Interface swaps in an antibody Fv against ribosomal protein bS18-alanine N-acetyltransferase

A loop arginine, held by two tyrosines and an aspartate of the starting antibody, marks this site on [ribosomal protein bS18]-alanine N-acetyltransferase from Betaproteobacteria. All structures and binding outcomes here are computed predictions, with none measured in an assay.

Target sequence: MSPADIDAVCVAEAALHPSPWTRGNFTDALLAGYDAYVMRQATGDLVAYGLVMQGVEEAELLNLSVLKKYQRQGFGALLCEHLIHRAKCRGALRMFLEVRAGNVAGRTLYQRLGFAEIGQRRGYYLNSDDQKEDAIVMAKTI

Starting Fv: VH: QVQLVQSGAEVKKPGASVKVSCKASGYISLLFNAHWVRQAPGQGLEWIGEFRSRYISANYNEKFKSKATMTVDTSTNTAYMELSSLRSEDTAVYYCASEDIHINYNAMQYWGQGTLVTVSS VL: DIQMTQSPSSLSASVGDRVTITCSASSSNVYVYWYQQKPGKAPKLLIYDNNKLASGVPSRFSGSGSGTDYTFTISSLQPEDIATYYCQQDHSSHYTFGQGTKVEIK

The predicted pose of the binder on its target:
């Protein structure tokens, strides 16, 4: 992901998430050196994007998003596997993520990729109806 | 072993700034929500704020919003807090603390050893 | 501002006594945590989510309460329990500590 990708990513982020990242959040992530990746079709269409915060021996998958047109076609798994590989090459021994408790599709995807549920954060996510939703914390040894 | 190791004691004059570091050993999960807490001599604990690496931003206690600046460097697993415009009443031990990603977030499970900042004229 | 009112400010008890410390929150939608701090050391988490025991913490420590009133109990005070104890609330990602209770052995 480069600065030229941020406009398209922000549009997709707003369409996909109840509490979307702001342009400033994406810009700050690039400046901080987070691993930010986009997947595009040969035509240039944005397919998916993801962000990983890389530490010394751990990494966190901060965002994994597939545009609606491309959902349920294996792109989420493909991008996630790629991001895991990149984090492993950078020395991460474990990867963590957080997912809405009600996001059954995301939780199922991560379980198939070898993530296990290890805990939860109470009221971590704000839903569109001003109700809070728990985050499920998942981890994978990589 | 999960440990938070803080920088050493500092002596400063009024009006100066200080930057305290907190290095996490082992896994970075300790820096996802890095907290800072102070304790003046003979006094109780006072929450200064937290840095949330997910949003690359800090949530400050209103009392400290103009005093403290928090950052995290994920490449070194190190959290920082800078205190500006120091006054004698800022003399305290400053702790970093972190949540345990494996049990329950929202609890300060791991604590650094503390950094004494002394402000004297 | 959200306040935690902790009492007593200090107490003195004999080994084997039951010790009780209370905290009152300014809001009823909170989670309460209890910390032990020994002189010259960082605080240590004992109780999280009102009544859950942190890993490695002896079972003589417990927490209870709901709404605005919360209680921390040491069922049988031991010499190593000499410390200052703090309650802490989490309300909408704002964290507030009680004033502390110093526990001493007679």
């Amino acid at each position: 992901m480069s600065p030229a990708d941020i406009d398209a990513v922000c549009v997709a982020e707003a369409a996909l998430h109840p509490s979307p990242w702001t342009r400033g959040n994406f810009t700050d992530a690039l400046l901080a050196g987070y691993d930010a990746y986009v997947m595009r079709q040969a035509t240039g269409d944005l397919v998916a994007y993801g962000l990983v915060m890389q530490g010394v021996e751990e990494a966190e998958l901060l965002n994994l998003s597939v545009l609606k047109k491309y959902q349920r076609q294996g792109f989420g798994a493909l991008l996630c596997e790629h991001l895991i590989h990149r984090a492993k090459c950078r020395g991460a021994l474990r990867m963590f993520l957080e997912v809405r408790a009600g996001n059954v599709a995301g939780r199922t995807l991560y379980q198939r990729l070898g993530f296990a549920e290890i805990g939860q954060r109470r009221g971590y996510y704000l839903n569109s109806d001003d109700q809070k939703e728990d985050a499920i914390v998942m981890a994978k040894t990589i | 072993q999960v440990q938070l190791v803080q920088s050493g004691a500092e002596v400063k004059k009024p009006g100066a700034s200080v930057k305290v570091s907190c290095k996490a050993s082992g896994y970075i999960s300790l820096l996802f929500n890095a907290h800072w807490v102070r304790q003046a001599p003979g006094q109780g604990l006072e929450w200064i704020g937290e840095f949330r690496s997910r949003y690359i931003s800090a949530n400050y206690n209103e009392k400290f919003k103009s005093k403290a600046t928090m950052t995290v460097d994920t490449s070194t697993n190190t959290a920082y807090m800078e205190l500006s415009s120091l006054r004698s009443e800022d003399t305290a031990v400053y702790y970093c603390a972190s949540e345990d990603i494996h049990i329950n977030y929202n609890a300060m499970q791991y604590w650094g050893q503390g950094t004494l900042v002394t402000v004297s004229s | 501002d959200i306040q935690m009112t902790q009492s007593p400010s200090s107490l003195s008890a004999s080994v084997g006594d039951r010790v009780t410390i209370t905290c009152s929150a300014s809001s009823s939608n909170v989670y309460v945590y209890w910390y032990q701090q020994k002189p010259g050391k960082a605080p240590k988490l004992l109780i999280y989510d009102n009544n859950k025991l942190a890993s490695g913490v002896p079972s003589r420590f417990s927490g209870s309460g709901s709404g605005t009133d919360y209680t921390f109990t040491i069922s049988s005070l031991q010499p190593e329990d000499i410390a200052t104890y703090y309650c802490q609330q989490d309300h909408s990602s704002h964290y507030t500590f009680g004033q502390g209770t110093k526990v001493e052995i007679k």

Numbering is sequential along each chain. Antibody residues are marked VH or VL, and all others belong to the target. The loop arginine is R122, which meets VL Y31, VL Y33 and VL D49. The first and third VH binding loops, CDR-H1 and CDR-H3, cover strands carrying M53, E58 and F96, while CDR-H2 reaches Y34 and the helix bearing N25 and D28. Each mutant is built on and compared with the parent, the best design so far.

(1) With VH N33->P/R54->K/I56->S, binding is expected to decrease, and the parent stays. In the parent, VH R54 forms a salt bridge with E98 and a hydrogen bond to the L62 backbone, VH I56 rests against D28, A29 and Y34, and VH N33 grazes R121. The mutant cannot be placed reliably, so loss of these contacts is only a possible cause.

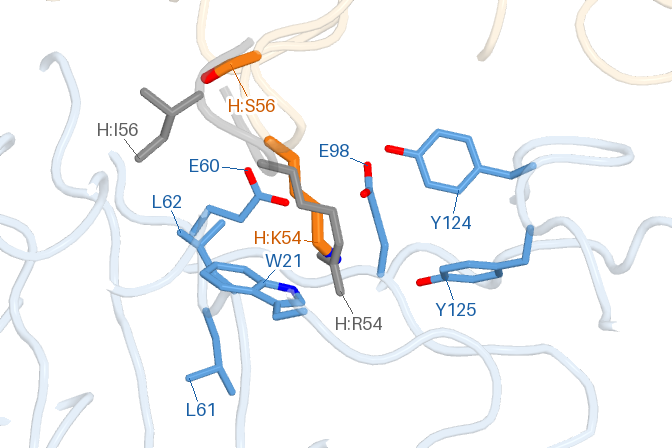
VH R54->K/I56->S near target W21, L62, E98 and Y124, with old side chains gray, new ones orange and target residues blue. Only one of the repeated predictions is pictured each time, with dashes for its possible hydrogen bonds; the description keeps to bonds found in a majority of the models.

(2) The VH I56->G/Y105->G mutant is predicted to bind less strongly and is dropped. Glycine removes one side chain from the patch around Y34 and another from R121 and V137. Lost packing and looser loops are plausible costs, but there is no dependable model of the complex to check.

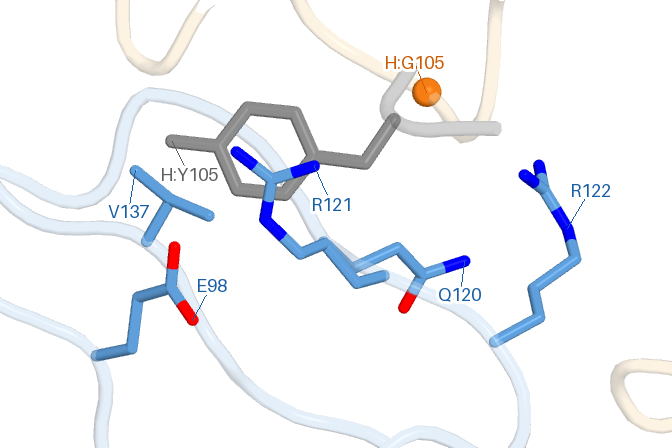
VH Y105->G with target Q120, R121, R122 and V137.

(3) VH N33->D/N104->E greatly weakens predicted affinity and is discarded. Neither asparagine does much at the parent's interface: VH N33 brushes R121, and VH N104 has no stable partner. The mutant adds two negative charges, but its placement is uncertain and the contacts do not explain the loss.

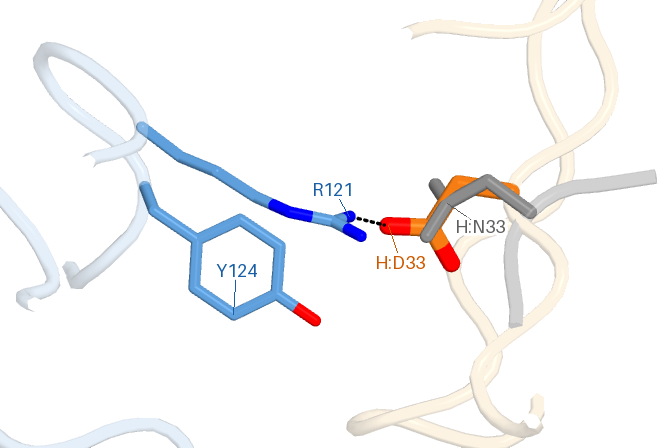
VH N33->D with target R121 and Y124.

(4) With VH F32->V, binding is expected to increase, and this mutant becomes the parent. The CDR-H1 phenylalanine lies against M53, E60 and F96, whereas valine keeps only F96. VH I28 now reaches F96 as VH H102 leaves it, and VH G26 gains a backbone hydrogen bond with E57. The smaller side chain may let the loop settle better on the strands.

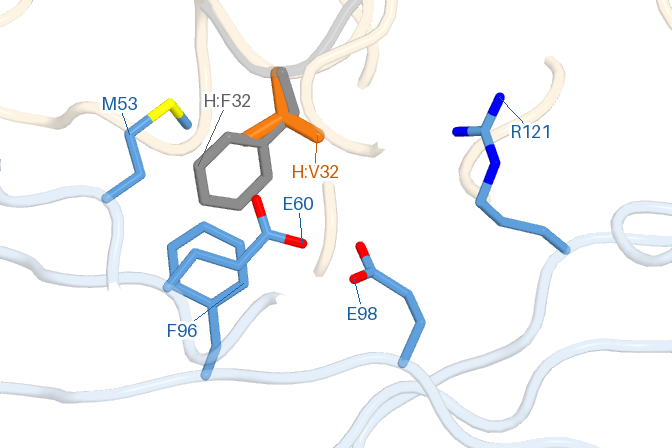
VH F32->V with target M53, E60 and F96.

(5) The VH R52->K/I56->V/I103->S mutant is predicted to bind more strongly, and all three swaps carry forward. VH V56 keeps D28 and Y34 and trades W21 and A29 for A32, suggesting that a compact nonpolar group suits this helix face. VH K52 loses the arginine's faint contact with Y124, VH S103 newly grazes Q120, and the bond from VH G26 to E57 disappears. No single swap can be credited.

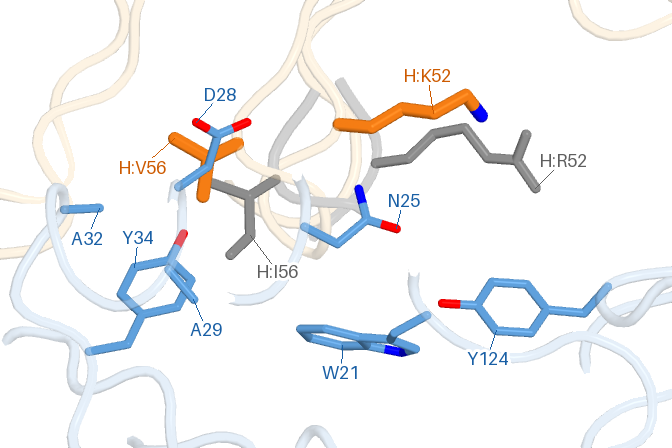
VH R52->K/I56->V with target D28, A32, Y34 and Y124.

(6) VH R54->K/H102->Y improves predicted affinity, giving a new parent. VH K54 stays against W21 and L62 but hydrogen-bonds to Y124 instead of the L62 backbone. VH Y102 stays against I118 and bonds to E58 where histidine bonded to R94. Either new partner may offer better geometry. The same lysine appears in mutant 1, so a combined result is a poor guide to any one swap.

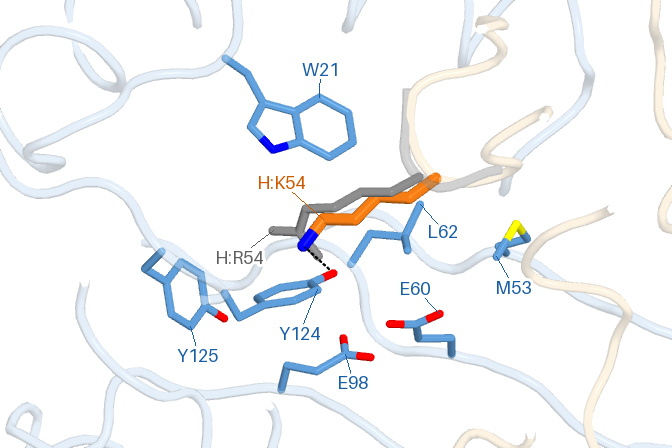
VH R54->K with target W21, L62, E98 and Y124.

(7) With VH V56->S/S57->T, binding is expected to fall sharply, and the parent is retained. Serine only skims D28, A32 and Y34, where valine sits snugly, and VH T57 adds just faint contacts with N25 and D28. In CDR-H3, contacts form with V137 and the R122 backbone while one with Q120 is lost. Weaker nonpolar packing on the helix is a likely cost.

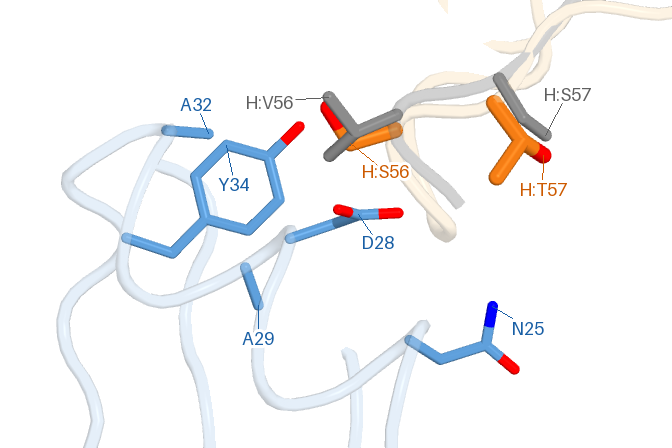
VH V56->S/S57->T with target N25, D28, A32 and Y34.

(8) The VH I28->F/N104->Y mutant is predicted to bind more strongly and replaces the parent. Where isoleucine hardly reaches E58, VH F28 lies across E58, R94, F96 and A139, and its backbone hydrogen-bonds to E58. Its neighbors also engage, VH Y27 with R94 and VH L30 with E58 and F96. VH Y104 remains against Q120 and pairs with it backbone to backbone, replacing the asparagine's bond to the R121 backbone. A broad ring appears well suited to the strand surface, although either swap could supply the gain.

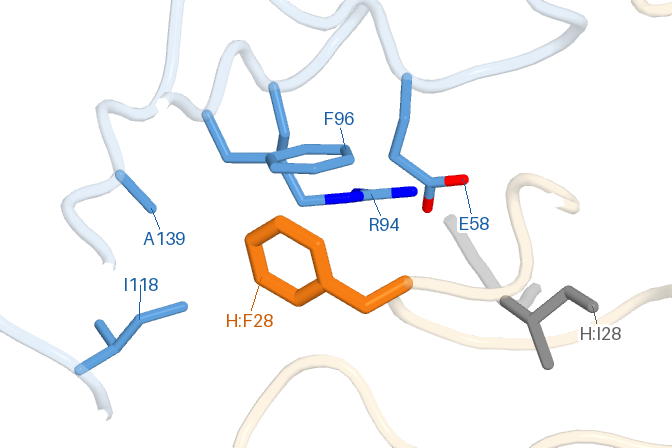
VH I28->F with target E58, R94, F96 and A139.

(9) VH N33->P/Y105->G greatly weakens predicted affinity and is dropped. Proline sits more firmly against R121 than asparagine does, and glycine brushes Q120 and R122 where tyrosine by now has no stable contact. However, VH F28 loses R94, F96 and A139. Altered backbone preferences may unseat this part of CDR-H1.

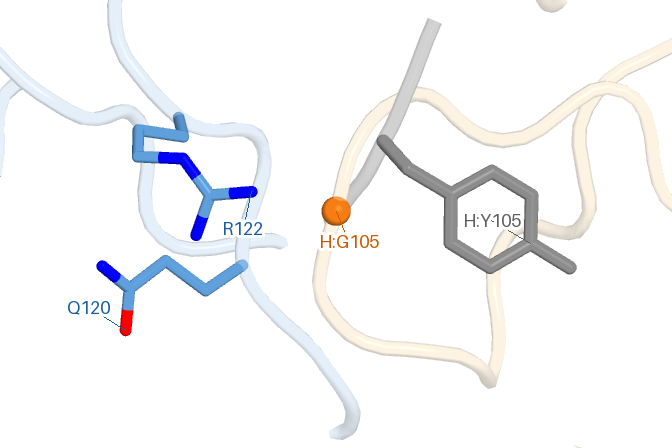
VH Y105->G with target Q120 and R122.

(10) With VH N33->P/Y105->G and VL N51->S, binding is expected to decrease, so the parent stays. The swapped positions have little or no target contact before or after. VH F28 again loses R94 and A139, and VH S29 loses its backbone bond to E58. VH F28 keeps F96 this time, which may explain why the drop is smaller than in mutant 9.

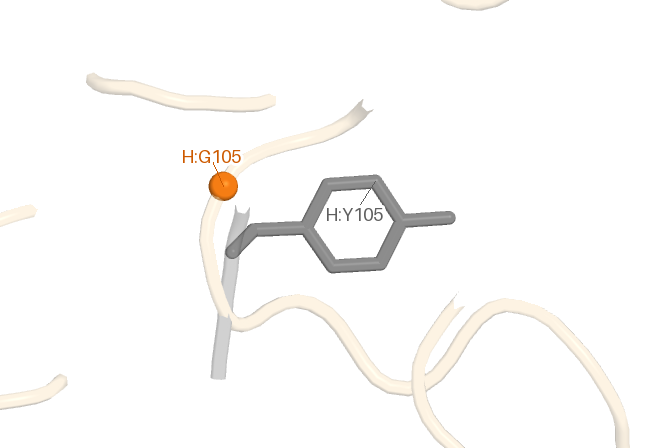
VH Y105->G, with no target residue near enough to draw.

(11) The VH Y55->L mutant is predicted to bind far less strongly and is discarded. Tyrosine lies against W21 and N25, whereas leucine meets Y124 and Y125 as the antibody shifts on the target. New CDR-H2 hydrogen bonds reach the Y124 and E98 backbones, but VH Y27 and VH F28 leave R94, and the latter loses its bond to E58. The tyrosine ring may help set the orientation of the whole Fv.

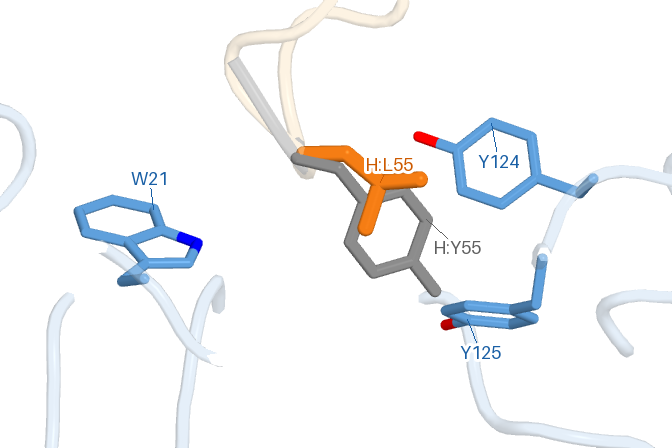
VH Y55->L with target W21, Y124 and Y125, the parent overlaid on the mutant's pose.

(12) VH E99->P/Y105->G weakens predicted affinity and is not kept. Neither CDR-H3 residue holds a lasting contact in the parent, and their replacements merely graze R121 and Q120, respectively. Hydrogen bonds appear from VH N33 to R121 and from VL Y31 to R122, so the contacts do not account for the decline.

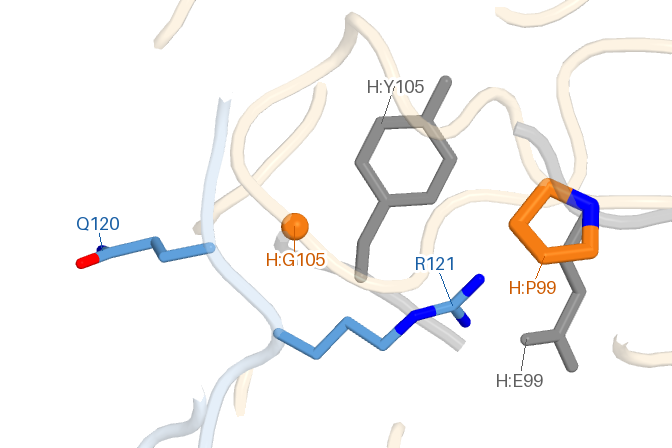
VH E99->P/Y105->G with target Q120 and R121.

(13) With VH V56->S alone, binding is expected to fall sharply, and the parent stands. Close packing against D28, A32 and Y34 fades to marginal contact, and a new bond from VL Y31 to R122 does not compensate. This isolates the serine of mutant 7 and suggests that a small hydroxyl cannot replace valine's branched nonpolar surface.

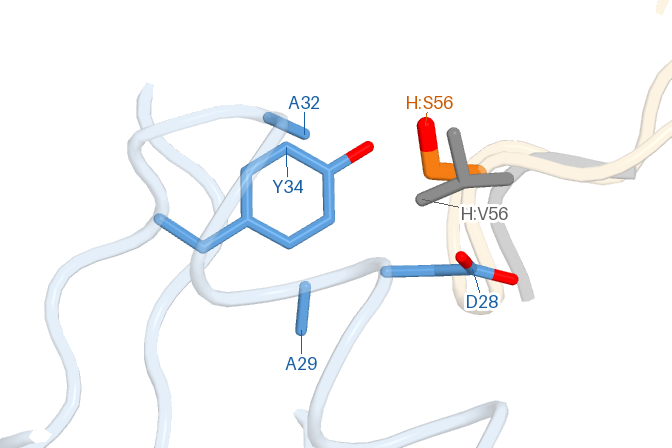
VH V56->S with target D28, A29, A32 and Y34.

(14) The VH V56->S/Y105->G mutant is predicted to bind far less strongly and is dropped. Serine keeps D28 but loses A32 and Y34, while glycine gains only glancing contacts with Q120, R121 and R122. Given mutant 13, the serine could account for a loss this large.

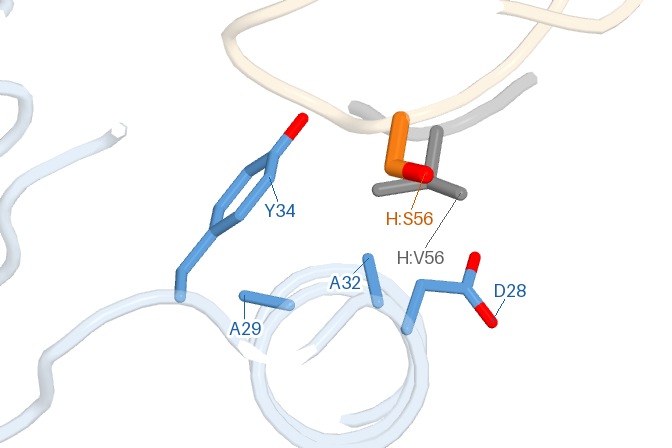
VH V56->S beside target D28, A32 and Y34.

(15) VH Y105->G alone weakens predicted affinity, leaving the parent in place. The tyrosine has no persistent target partner, and glycine just brushes Q120 and R121. Elsewhere, VH F28 loses A139 and VH N77 gains contact with target V56. Direct contacts explain little, and glycine may instead make CDR-H3 too flexible.

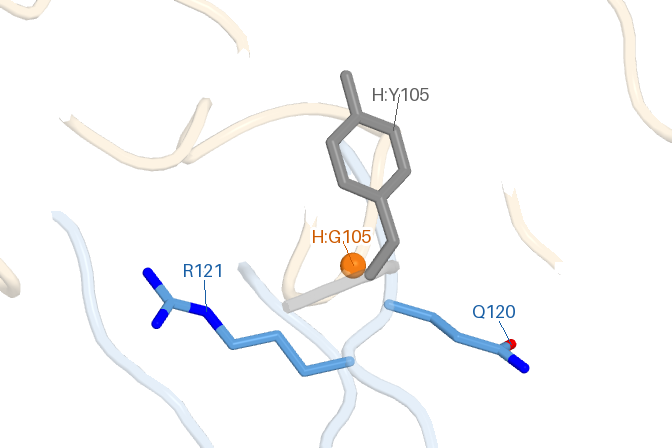
VH Y105->G with target Q120 and R121.

(16) With VH F28->Y, binding is expected to stay about level, and the parent keeps phenylalanine. Tyrosine preserves the backbone bond to E58 and the packing against E58, R94, F96 and A139. The ring seems to do the work, with the hydroxyl tolerated.

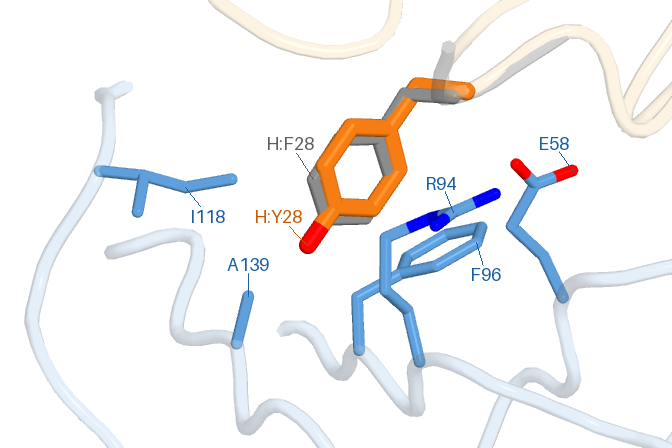
VH F28->Y with target E58, R94, F96 and A139.

The best design is mutant 8, carrying VH I28->F/F32->V/R52->K/R54->K/I56->V/H102->Y/I103->S/N104->Y with VL unchanged. It is predicted to bind far better than the starting Fv, and its interface is modelled with confidence.

Final Fv: VH: QVQLVQSGAEVKKPGASVKVSCKASGYFSLLVNAHWVRQAPGQGLEWIGEFKSKYVSANYNEKFKSKATMTVDTSTNTAYMELSSLRSEDTAVYYCASEDIYSYYNAMQYWGQGTLVTVSS VL: DIQMTQSPSSLSASVGDRVTITCSASSSNVYVYWYQQKPGKAPKLLIYDNNKLASGVPSRFSGSGSGTDYTFTISSLQPEDIATYYCQQDHSSHYTFGQGTKVEIK

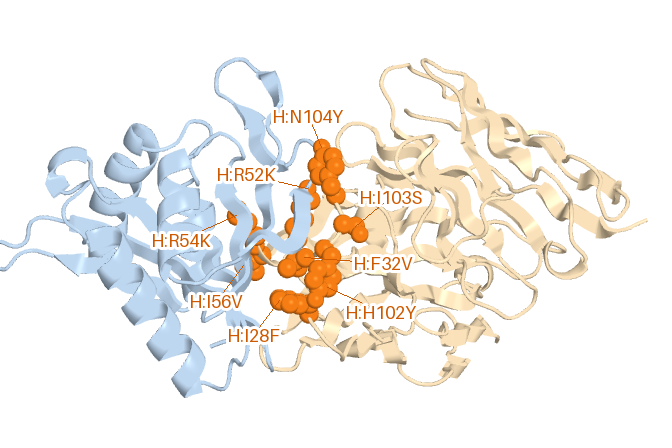
The final complex, with the target pale blue, the antibody pale orange and side chains that differ from the start as orange spheres.

On the strands around F96, the predictions favor an aromatic ring at VH 28, either F or Y, alongside VH L30 and a valine rather than phenylalanine at VH 32. The CDR-H1 backbone supplies hydrogen bonds to E58. On the helix side, they favor tyrosine at VH 55 against W21 and N25, and a compact nonpolar residue at VH 56 against D28, A32 and Y34. VH K54 on W21 and L62, VH Y102 on I118 and VH Y104 on Q120 also belong to the favored interface, although none is tested alone. R122 is held by VL Y31 and VL Y33 and by salt bridges from VL D49 and VL D90, none of which is varied.

The predictions disfavor serine at VH 56, leucine at VH 55 and glycine at VH 105, even though the last position makes no lasting contact. They also disfavor the tested combinations that place proline at VH 33 or VH 99, or acids at both VH 33 and VH 104.